# A helical minibinder against a hagfish EEF1A lysine methyltransferase 1

An arginine on one helix of EEF1A lysine methyltransferase 1 from hagfish (Myxinidae) offers a binder two kinds of chemistry: a charged tip for salt bridges and a hydrocarbon stem for packing. This study follows edits to a 72-residue minibinder modelled against the surface around it.

Target sequence: MFYLPVKQQHLSQFWYTTETSLRLAREALSVAGPAGRIACISIPSVYFKLKDLQKFTRPDVSLLLLEFDRRFLTTAGNDFVFYDYNKPLTLPAGLACHSYDVVLADPPYLNEDCLTKMAQTVQLLAKDKIIICTGSLLESKCKEILGLTPSTFVPLHASKLGNAFSCFTNFTLTLDEKMPDP

Starting binder: GMTRKELLEVTYEKMKAAVKANDEEELEKALAEAIAAYRKVSAAGEGTDDDKNFLLFIIIDLELQIEAVRNQ

Structure prediction before any mutation:
Amino acid sequence: MFYLPVKQQHLSQFWYTTETSLRLAREALSVAGPAGRIACISIPSVYFKLKDLQKFTRPDVSLLLLEFDRRFLTTAGNDFVFYDYNKPLTLPAGLACHSYDVVLADPPYLNEDCLTKMAQTVQLLAKDKIIICTGSLLESKCKEILGLTPSTFVPLHASKLGNAFSCFTNFTLTLDEKMPDP
Amino acid sequence: GMTRKELLEVTYEKMKAAVKANDEEELEKALAEAIAAYRKVSAAGEGTDDDKNFLLFIIIDLELQIEAVRNQ
Repeated sequence: MFYLPVKQQHLSQFWYTTETSLRLAREALSVAGPAGRIACISIPSVYFKLKDLQKFTRPDVSLLLLEFDRRFLTTAGNDFVFYDYNKPLTLPAGLACHSYDVVLADPPYLNEDCLTKMAQTVQLLAKDKIIICTGSLLESKCKEILGLTPSTFVPLHASKLGNAFSCFTNFTLTLDEKMPDP
Repeated sequence: GMTRKELLEVTYEKMKAAVKANDEEELEKALAEAIAAYRKVSAAGEGTDDDKNFLLFIIIDLELQIEAVRNQ
């Protein structure tokens, strides 16, 4: 499968379909709870849908976008934190450990090295709930490193990719149980 | 009947009114109407992805508002 360098792959705000991004954003807002804190690691499509819903319904929620491409400072503003997965523990001093009610991540490379490095960041930031969208073949590693299991919700990309993706979580997604019929 | 554009606009205005009322019964009514609109646009095959996504946003917003009202 063709992979993108970290600098290039994060220019698009619509990597996942709008429906996938909205459904994940809804889930995150619901489980974060009142005044909840949500961190988005390398998953800008979901972050921007979270921001839209935050403005309409949940202004009490705090959002963070961790990304390599500094151009996200323009579109995410004060929510933006520069993040290099090769330095997973190098974060601004003001970020509190274990304080994010929900951490969502989308590792840019579908391999164990990238997942293992980003898991360190996830573990540093997560207080409770974790959602990782990545290649389905990484199931054993997600379970080993973070205790995550796959949901029945299948994330879809705007462009057709050859790899199958799964959402790996440490809690039961409500998306698995209820969806409006089309 | 209503055009697709009119259906989207009415659905959005009902969502805004229900949110302003901040009442569970009104929010549930608006949600049921938004779901019906979403199903109608999806089943007819006449709406664009943008139209369906707009209605999905309204549905999700209403669901979150209902959760907020129930949890106070």

The arginine is Arg26. At the start, the binder's third helix sets Ile60 against it and pairs its charge with Glu63 and Glu67. The site also takes in target Leu22 and Leu29, a neighbouring stretch from Asp52 to Thr57, and the C-terminal tail.

All structures and binding changes here come from computational prediction, and none was measured at the bench. Each mutant is made from, and compared with, the best design so far, called the working design. Every edit is to the binder.

## p.Ile59Leu and p.Ile60Lys

On helix 3, Ile59 rests against target Pro180, and Ile60 against target Leu22, Arg26 and Leu53. Replacing both is predicted to weaken binding greatly, and the edits are dropped. The mutant cannot be placed reliably on the target. Lysine would plausibly bring an unwelcome charge among leucines and beside an arginine, although p.Ile59Leu may contribute.

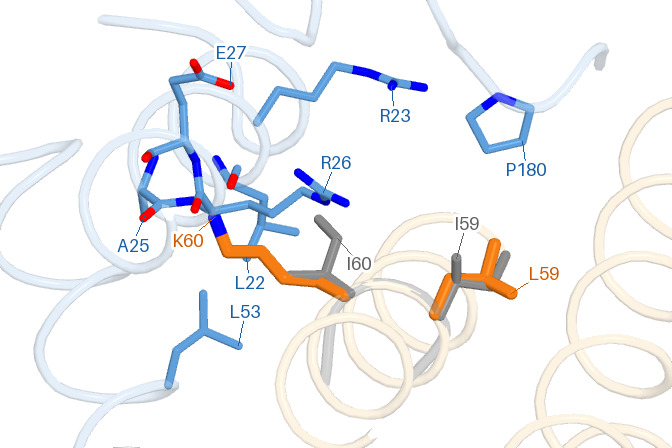
Edits p.Ile59Leu and p.Ile60Lys overlaid on the earlier pose, with old side chains gray, new ones orange, and target residues including Leu22, Arg26, Leu53 and Pro180 blue. These views use one predicted model apiece and draw its polar contacts as dashes; the text follows the consensus of the predictions, so the two can differ.

## p.Leu56His and p.Ile60Asp

This mutant changes Ile60 together with Leu56, which lies one turn away against target Glu19 and Leu22. The pair is predicted to impair binding severely and is set aside. No dependable bound arrangement emerges, probably because polar groups shed water at a cost that the target's leucines cannot repay.

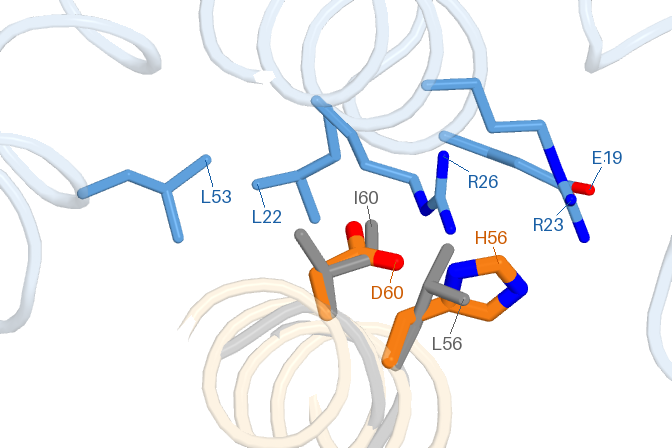
Edits p.Leu56His and p.Ile60Asp laid onto the earlier pose, near target Glu19, Leu22, Arg26 and Leu53.

## p.Ser42Lys and p.Asp49Glu

Ser42, on helix 2, touches target Pro182, while Asp49, on helix 3, has no lasting target partner. Together the edits are predicted to strengthen binding greatly, and the mutant becomes the working design. Lys42 still touches Pro182 and Glu49 finds no steady partner, so these contacts do not explain the gain.

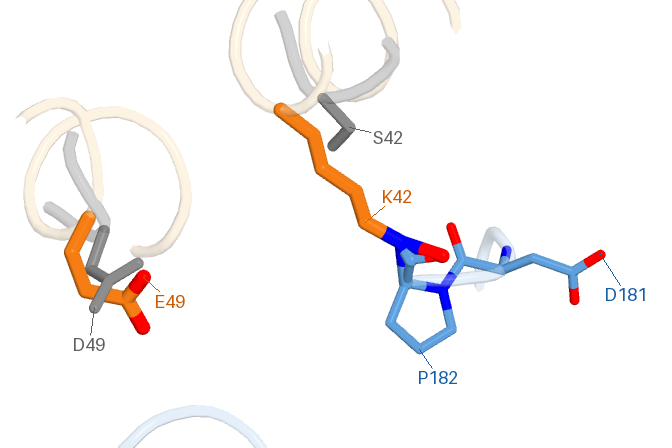
Edits p.Ser42Lys and p.Asp49Glu, with target Asp181 and Pro182.

## p.Arg39Ile and p.Glu67Tyr

Arg39, on helix 2, grazes target Pro180. In the working design, Glu67 hydrogen-bonds to target Ser30 and forms a salt bridge with target Arg58. Binding is predicted to weaken sharply, and neither edit is kept.

Ile39 settles against Pro180, but Tyr67 holds nothing steadily. Binder Phe57, Ile59 and Glu63 lose their packing on target Phe56, Pro180 and Arg26, respectively. Target Glu19 gains a salt bridge with binder Lys52, but also a like-charged neighbour in Glu49. Losing the polar anchor at position 67 may let the helix shift, though the two edits are not separated.

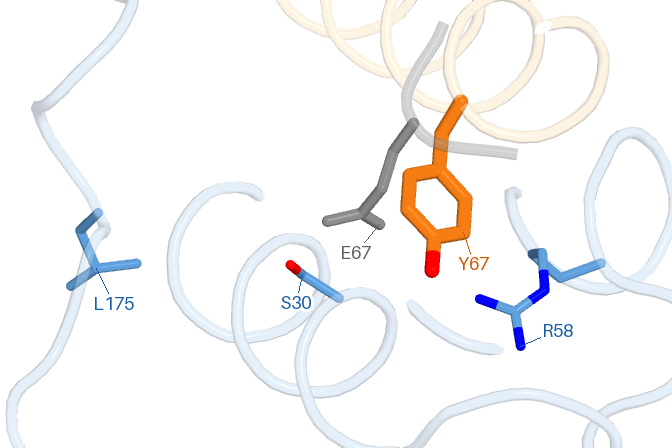
Edit p.Glu67Tyr, with target Ser30, Arg58 and Leu175.

## p.Leu64His and p.Glu67Lys

Leu64, on helix 3, nestles among target Arg26, Leu29, Ser30, Leu53, Thr57 and Arg58, with a backbone hydrogen bond to Arg58. Glu67 engages Ser30 and Arg58 alongside it. Editing both is predicted to impair binding heavily, so the working design stands. The modelled complex is uncertain. Histidine may suit the pocket poorly, and lysine would face the like charge of Arg58.

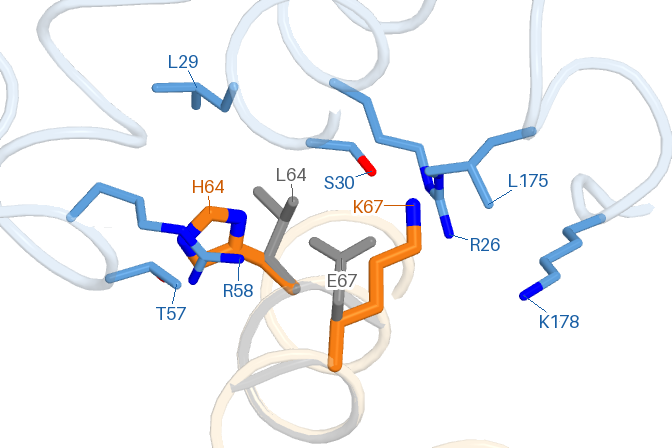
Edits p.Leu64His and p.Glu67Lys superimposed on the earlier pose, near target Arg26, Leu29, Ser30, Thr57 and Arg58.

## p.Arg39Tyr and p.Leu56Asn

Arg39 only brushes target Pro180, whereas Leu56 covers target Glu19 and Leu22. These edits are predicted to weaken binding by a wide margin and are discarded. There is no trustworthy pose to inspect. A small polar amide is probably a poor cover for Leu22, but an effect of the tyrosine cannot be excluded.

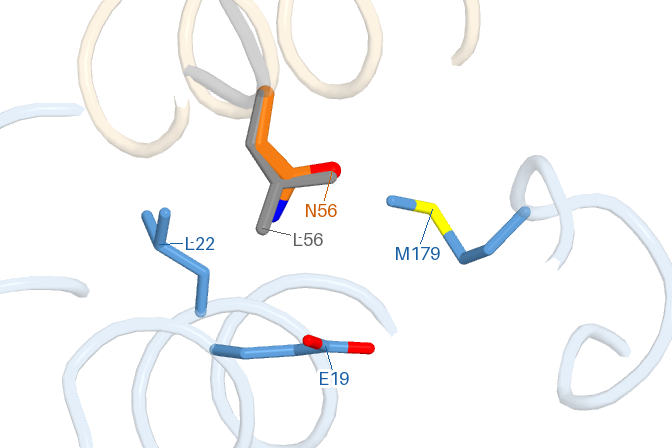
Edit p.Leu56Asn laid onto the earlier pose, with target Glu19, Leu22 and Met179.

## p.Asp61His

Asp61, on helix 3, hydrogen-bonds to target Thr57. Histidine here is predicted to improve binding and is carried forward. It packs against Thr57 instead, while binder Phe57 loses its packing on target Phe56, and binder Gln65 on Thr57. The gain despite these losses suggests that this spot prefers a largely neutral packing surface to a carboxylate.

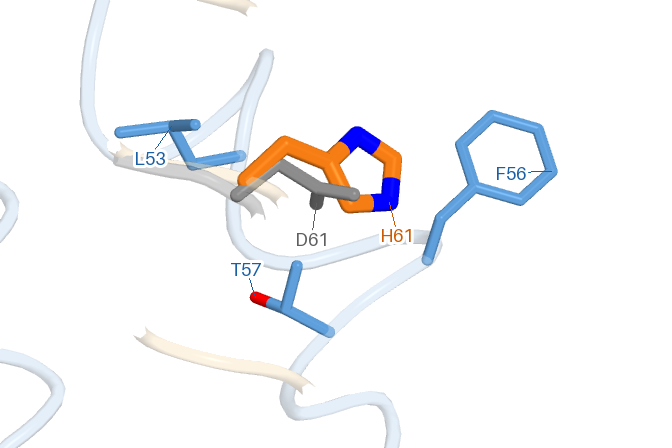
Edit p.Asp61His, with target Leu53, Phe56 and Thr57.

## p.Leu56Glu

Leu56, the partner of target Glu19 and Leu22, now changes alone. Glutamate is predicted to impair binding severely and is not retained. The binder's placement becomes unreliable, plausibly because the edit both removes hydrophobic cover from Leu22 and sets a negative charge beside Glu19. A need for nonpolar character would also fit the earlier histidine and asparagine mutants.

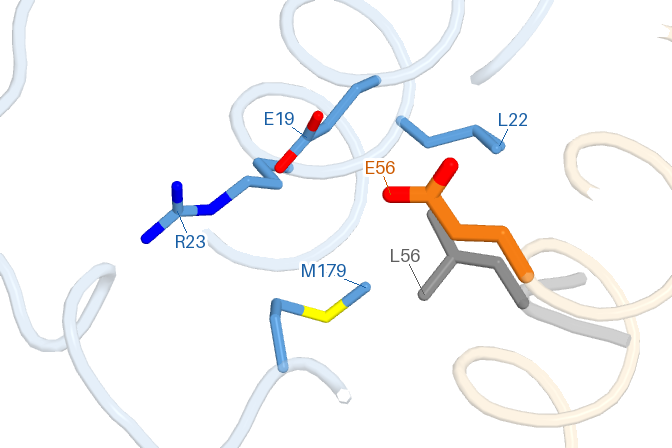
Edit p.Leu56Glu, with target Glu19, Leu22, Arg23 and Met179.

## p.Leu64His

This edit replaces the leucine lodged between target Leu29, Leu53 and their neighbours, leaving Glu67 intact. Binding is predicted to weaken greatly, and leucine stays. Again no credible pose results. Histidine is thus enough for a large predicted loss without p.Glu67Lys, probably because its flat, polar ring fits a partly hydrophobic pocket badly.

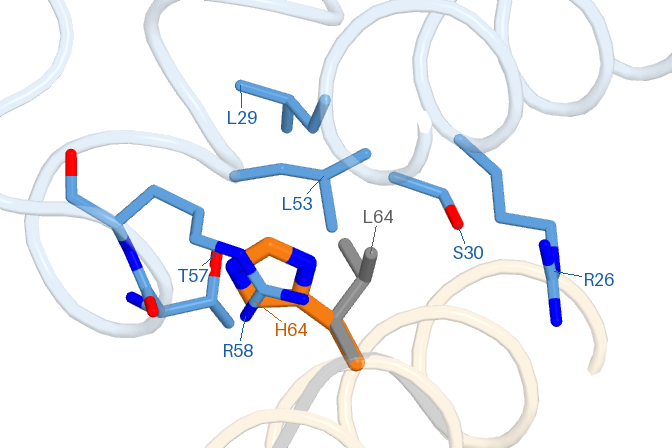
Edit p.Leu64His overlaid on the earlier pose, among target Arg26, Leu29, Ser30, Leu53, Thr57 and Arg58.

## p.Lys42Arg

Lys42 leans on Pro182, the target's last residue. Arginine is predicted to leave binding about the same, so the working design keeps lysine. Arg42 merely skims target Met179 and Asp181, which suggests that this position has no exacting fit with the tail.

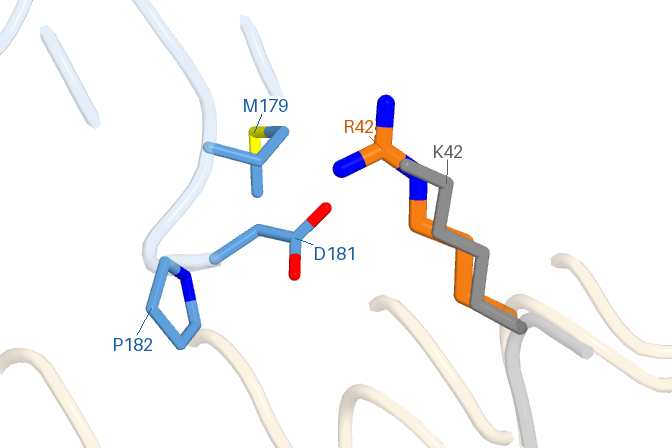
Edit p.Lys42Arg, with target Met179, Asp181 and Pro182.

## p.Leu64Gln and p.Ala68Leu

Leu64 fills its pocket beside target Leu29 and Leu53, while Ala68, a turn further on, scarcely reaches target Arg58. The combination is predicted to impair binding greatly and is left behind. The bound geometry is unresolved. A polar residue at position 64 is the likely cause, as with histidine, although the added bulk at 68 could also matter.

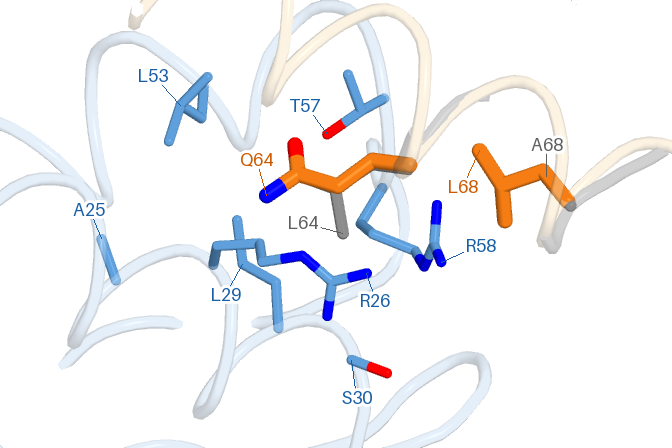
Edits p.Leu64Gln and p.Ala68Leu superimposed on the earlier pose, near target Leu29, Leu53, Thr57 and Arg58.

## p.Phe57Tyr and p.Ile60Phe

In the middle of helix 3, Phe57 meets target Leu22, Asp52 and Leu53, and Ile60 meets the same leucines and Arg26. Predicted binding is essentially unchanged, and the edits are not adopted. Tyr57 keeps Asp52 and Leu53, Phe60 adds target Arg23 to the isoleucine's partners, and binder Lys42 gains a salt bridge to target Asp181. The patch seems to accept larger side chains that remain mostly hydrophobic, without rewarding them.

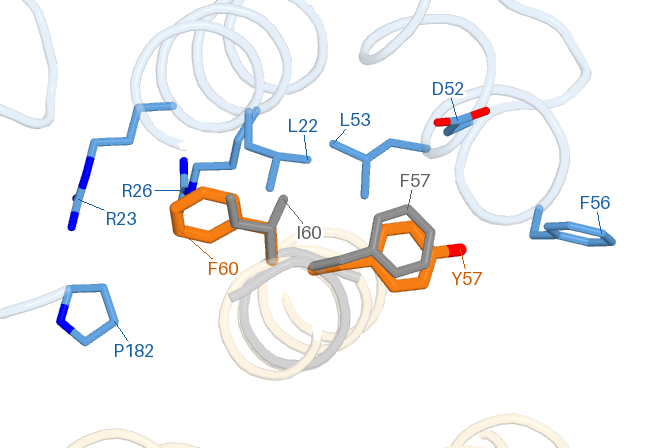
Edits p.Phe57Tyr and p.Ile60Phe, with target Leu22, Arg23, Arg26, Asp52 and Leu53.

## p.Phe57Asn and p.Ile60Val

The same residues, which share target Leu22 and Leu53, now become smaller. This is predicted to weaken binding, and the working design is unchanged. Asn57 touches only Leu22, Val60 trades Leu22 for target Met179, and binder Leu64 loses target Ser30. Thinner hydrophobic cover is a reasonable explanation, with each edit's share unknown.

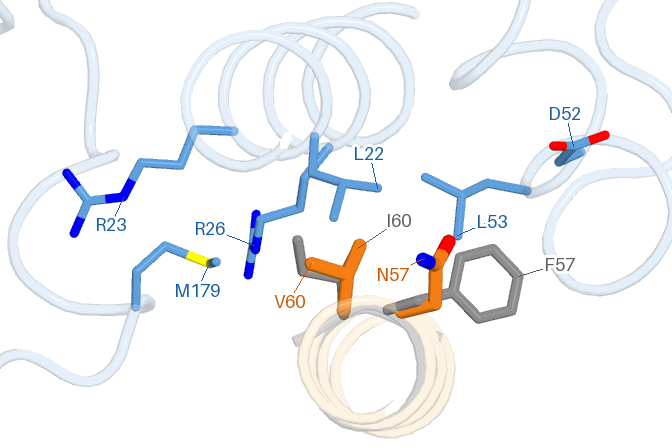
Edits p.Phe57Asn and p.Ile60Val, with target Leu22, Arg26, Asp52, Leu53 and Met179.

## p.Lys42Glu and p.His61Val

Lys42 lies against target Pro182, and His61 against target Thr57. The two edits are predicted to strengthen binding, and both enter the working design. Glu42 has no stable target contact, and binder Leu64 loses target Leu53. Val61, however, packs against target Phe56, joined by Tyr12, Met15 and Lys16 from the binder's first helix. Enclosing that aromatic ring plausibly supplies the gain, although the valine is never tested without the charge reversal.

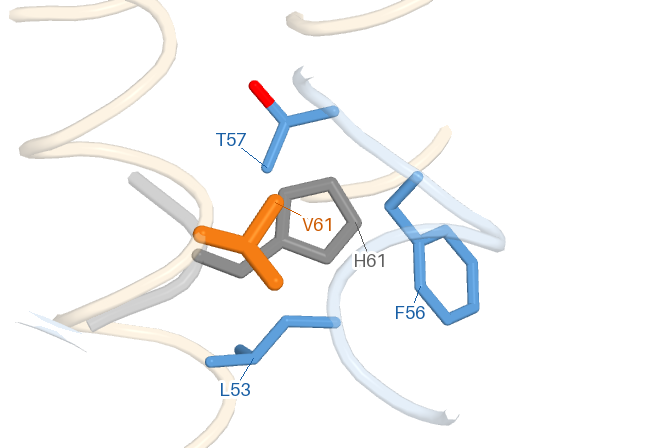
Edit p.His61Val, with target Leu53, Phe56 and Thr57.

## p.Gly47Asn and p.Gln65Ala

Gly47 sits in a loop with no persistent target contact, and Gln65, on helix 3, hydrogen-bonds to target Thr57. Binding is predicted to stay much as it is, and the edits are not carried forward. Asn47 finds no partner, Ala65 hardly reaches Thr57, and binder Glu49 no longer lies close to target Glu19. Either the hydrogen bond is worth little or reduced repulsion may offset its loss.

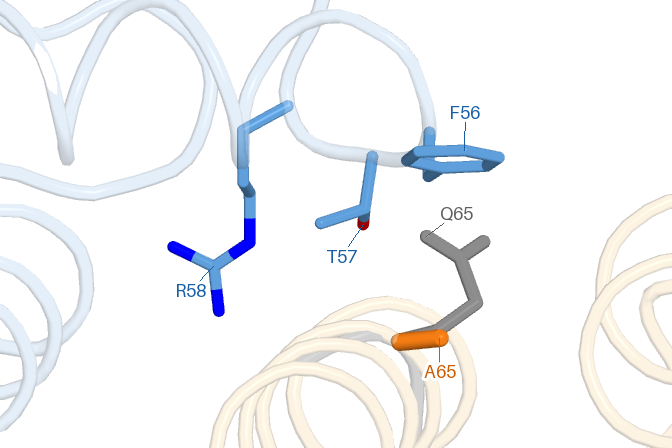
Edit p.Gln65Ala, with target Phe56, Thr57 and Arg58.

## The design with p.Ser42Glu, p.Asp49Glu and p.Asp61Val

The best of the series is the working design left by p.Lys42Glu and p.His61Val. Its interface is modelled with confidence, and its edits together are predicted to improve binding greatly over the start.

Final binder: GMTRKELLEVTYEKMKAAVKANDEEELEKALAEAIAAYRKVEAAGEGTEDDKNFLLFIIIVLELQIEAVRNQ

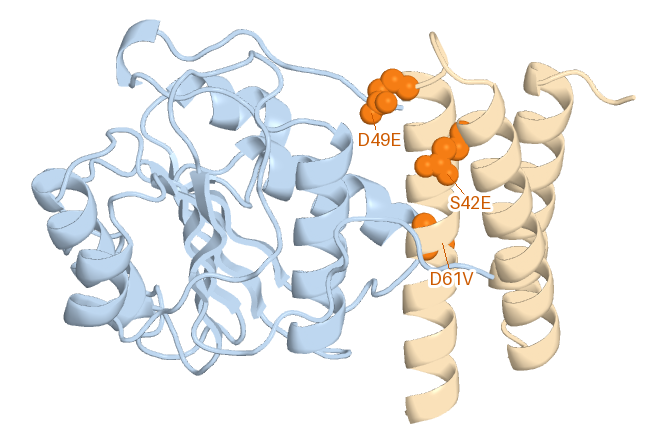
The whole final complex, with the target pale blue, the binder pale orange, and side chains that differ from the start as orange spheres.

## What this target wants from a binder

The predictions favor a hydrophobic stripe along binder helix 3. Leu56 covers target Leu22, and Leu64 sits between target Leu29 and Thr57; a single polar replacement at either is predicted to weaken binding greatly. Paired edits suggest that position 57 suits an aromatic ring, and position 60 a substantial hydrophobe such as isoleucine or phenylalanine. At position 61 they favor packing over an aspartate's hydrogen bond, and in the best design valine joins helix 1 around target Phe56.

Acidic residues border the stripe, with Glu63 pairing with target Arg26 and Glu67 engaging target Ser30 and Arg58, although neither is edited alone. Positions 42 and 65 appear more permissive. The predictions argue against charged or polar side chains at 56, 60 and 64, against shrinking 57 and 60 together and, more tentatively, against giving up the carboxylate at 67.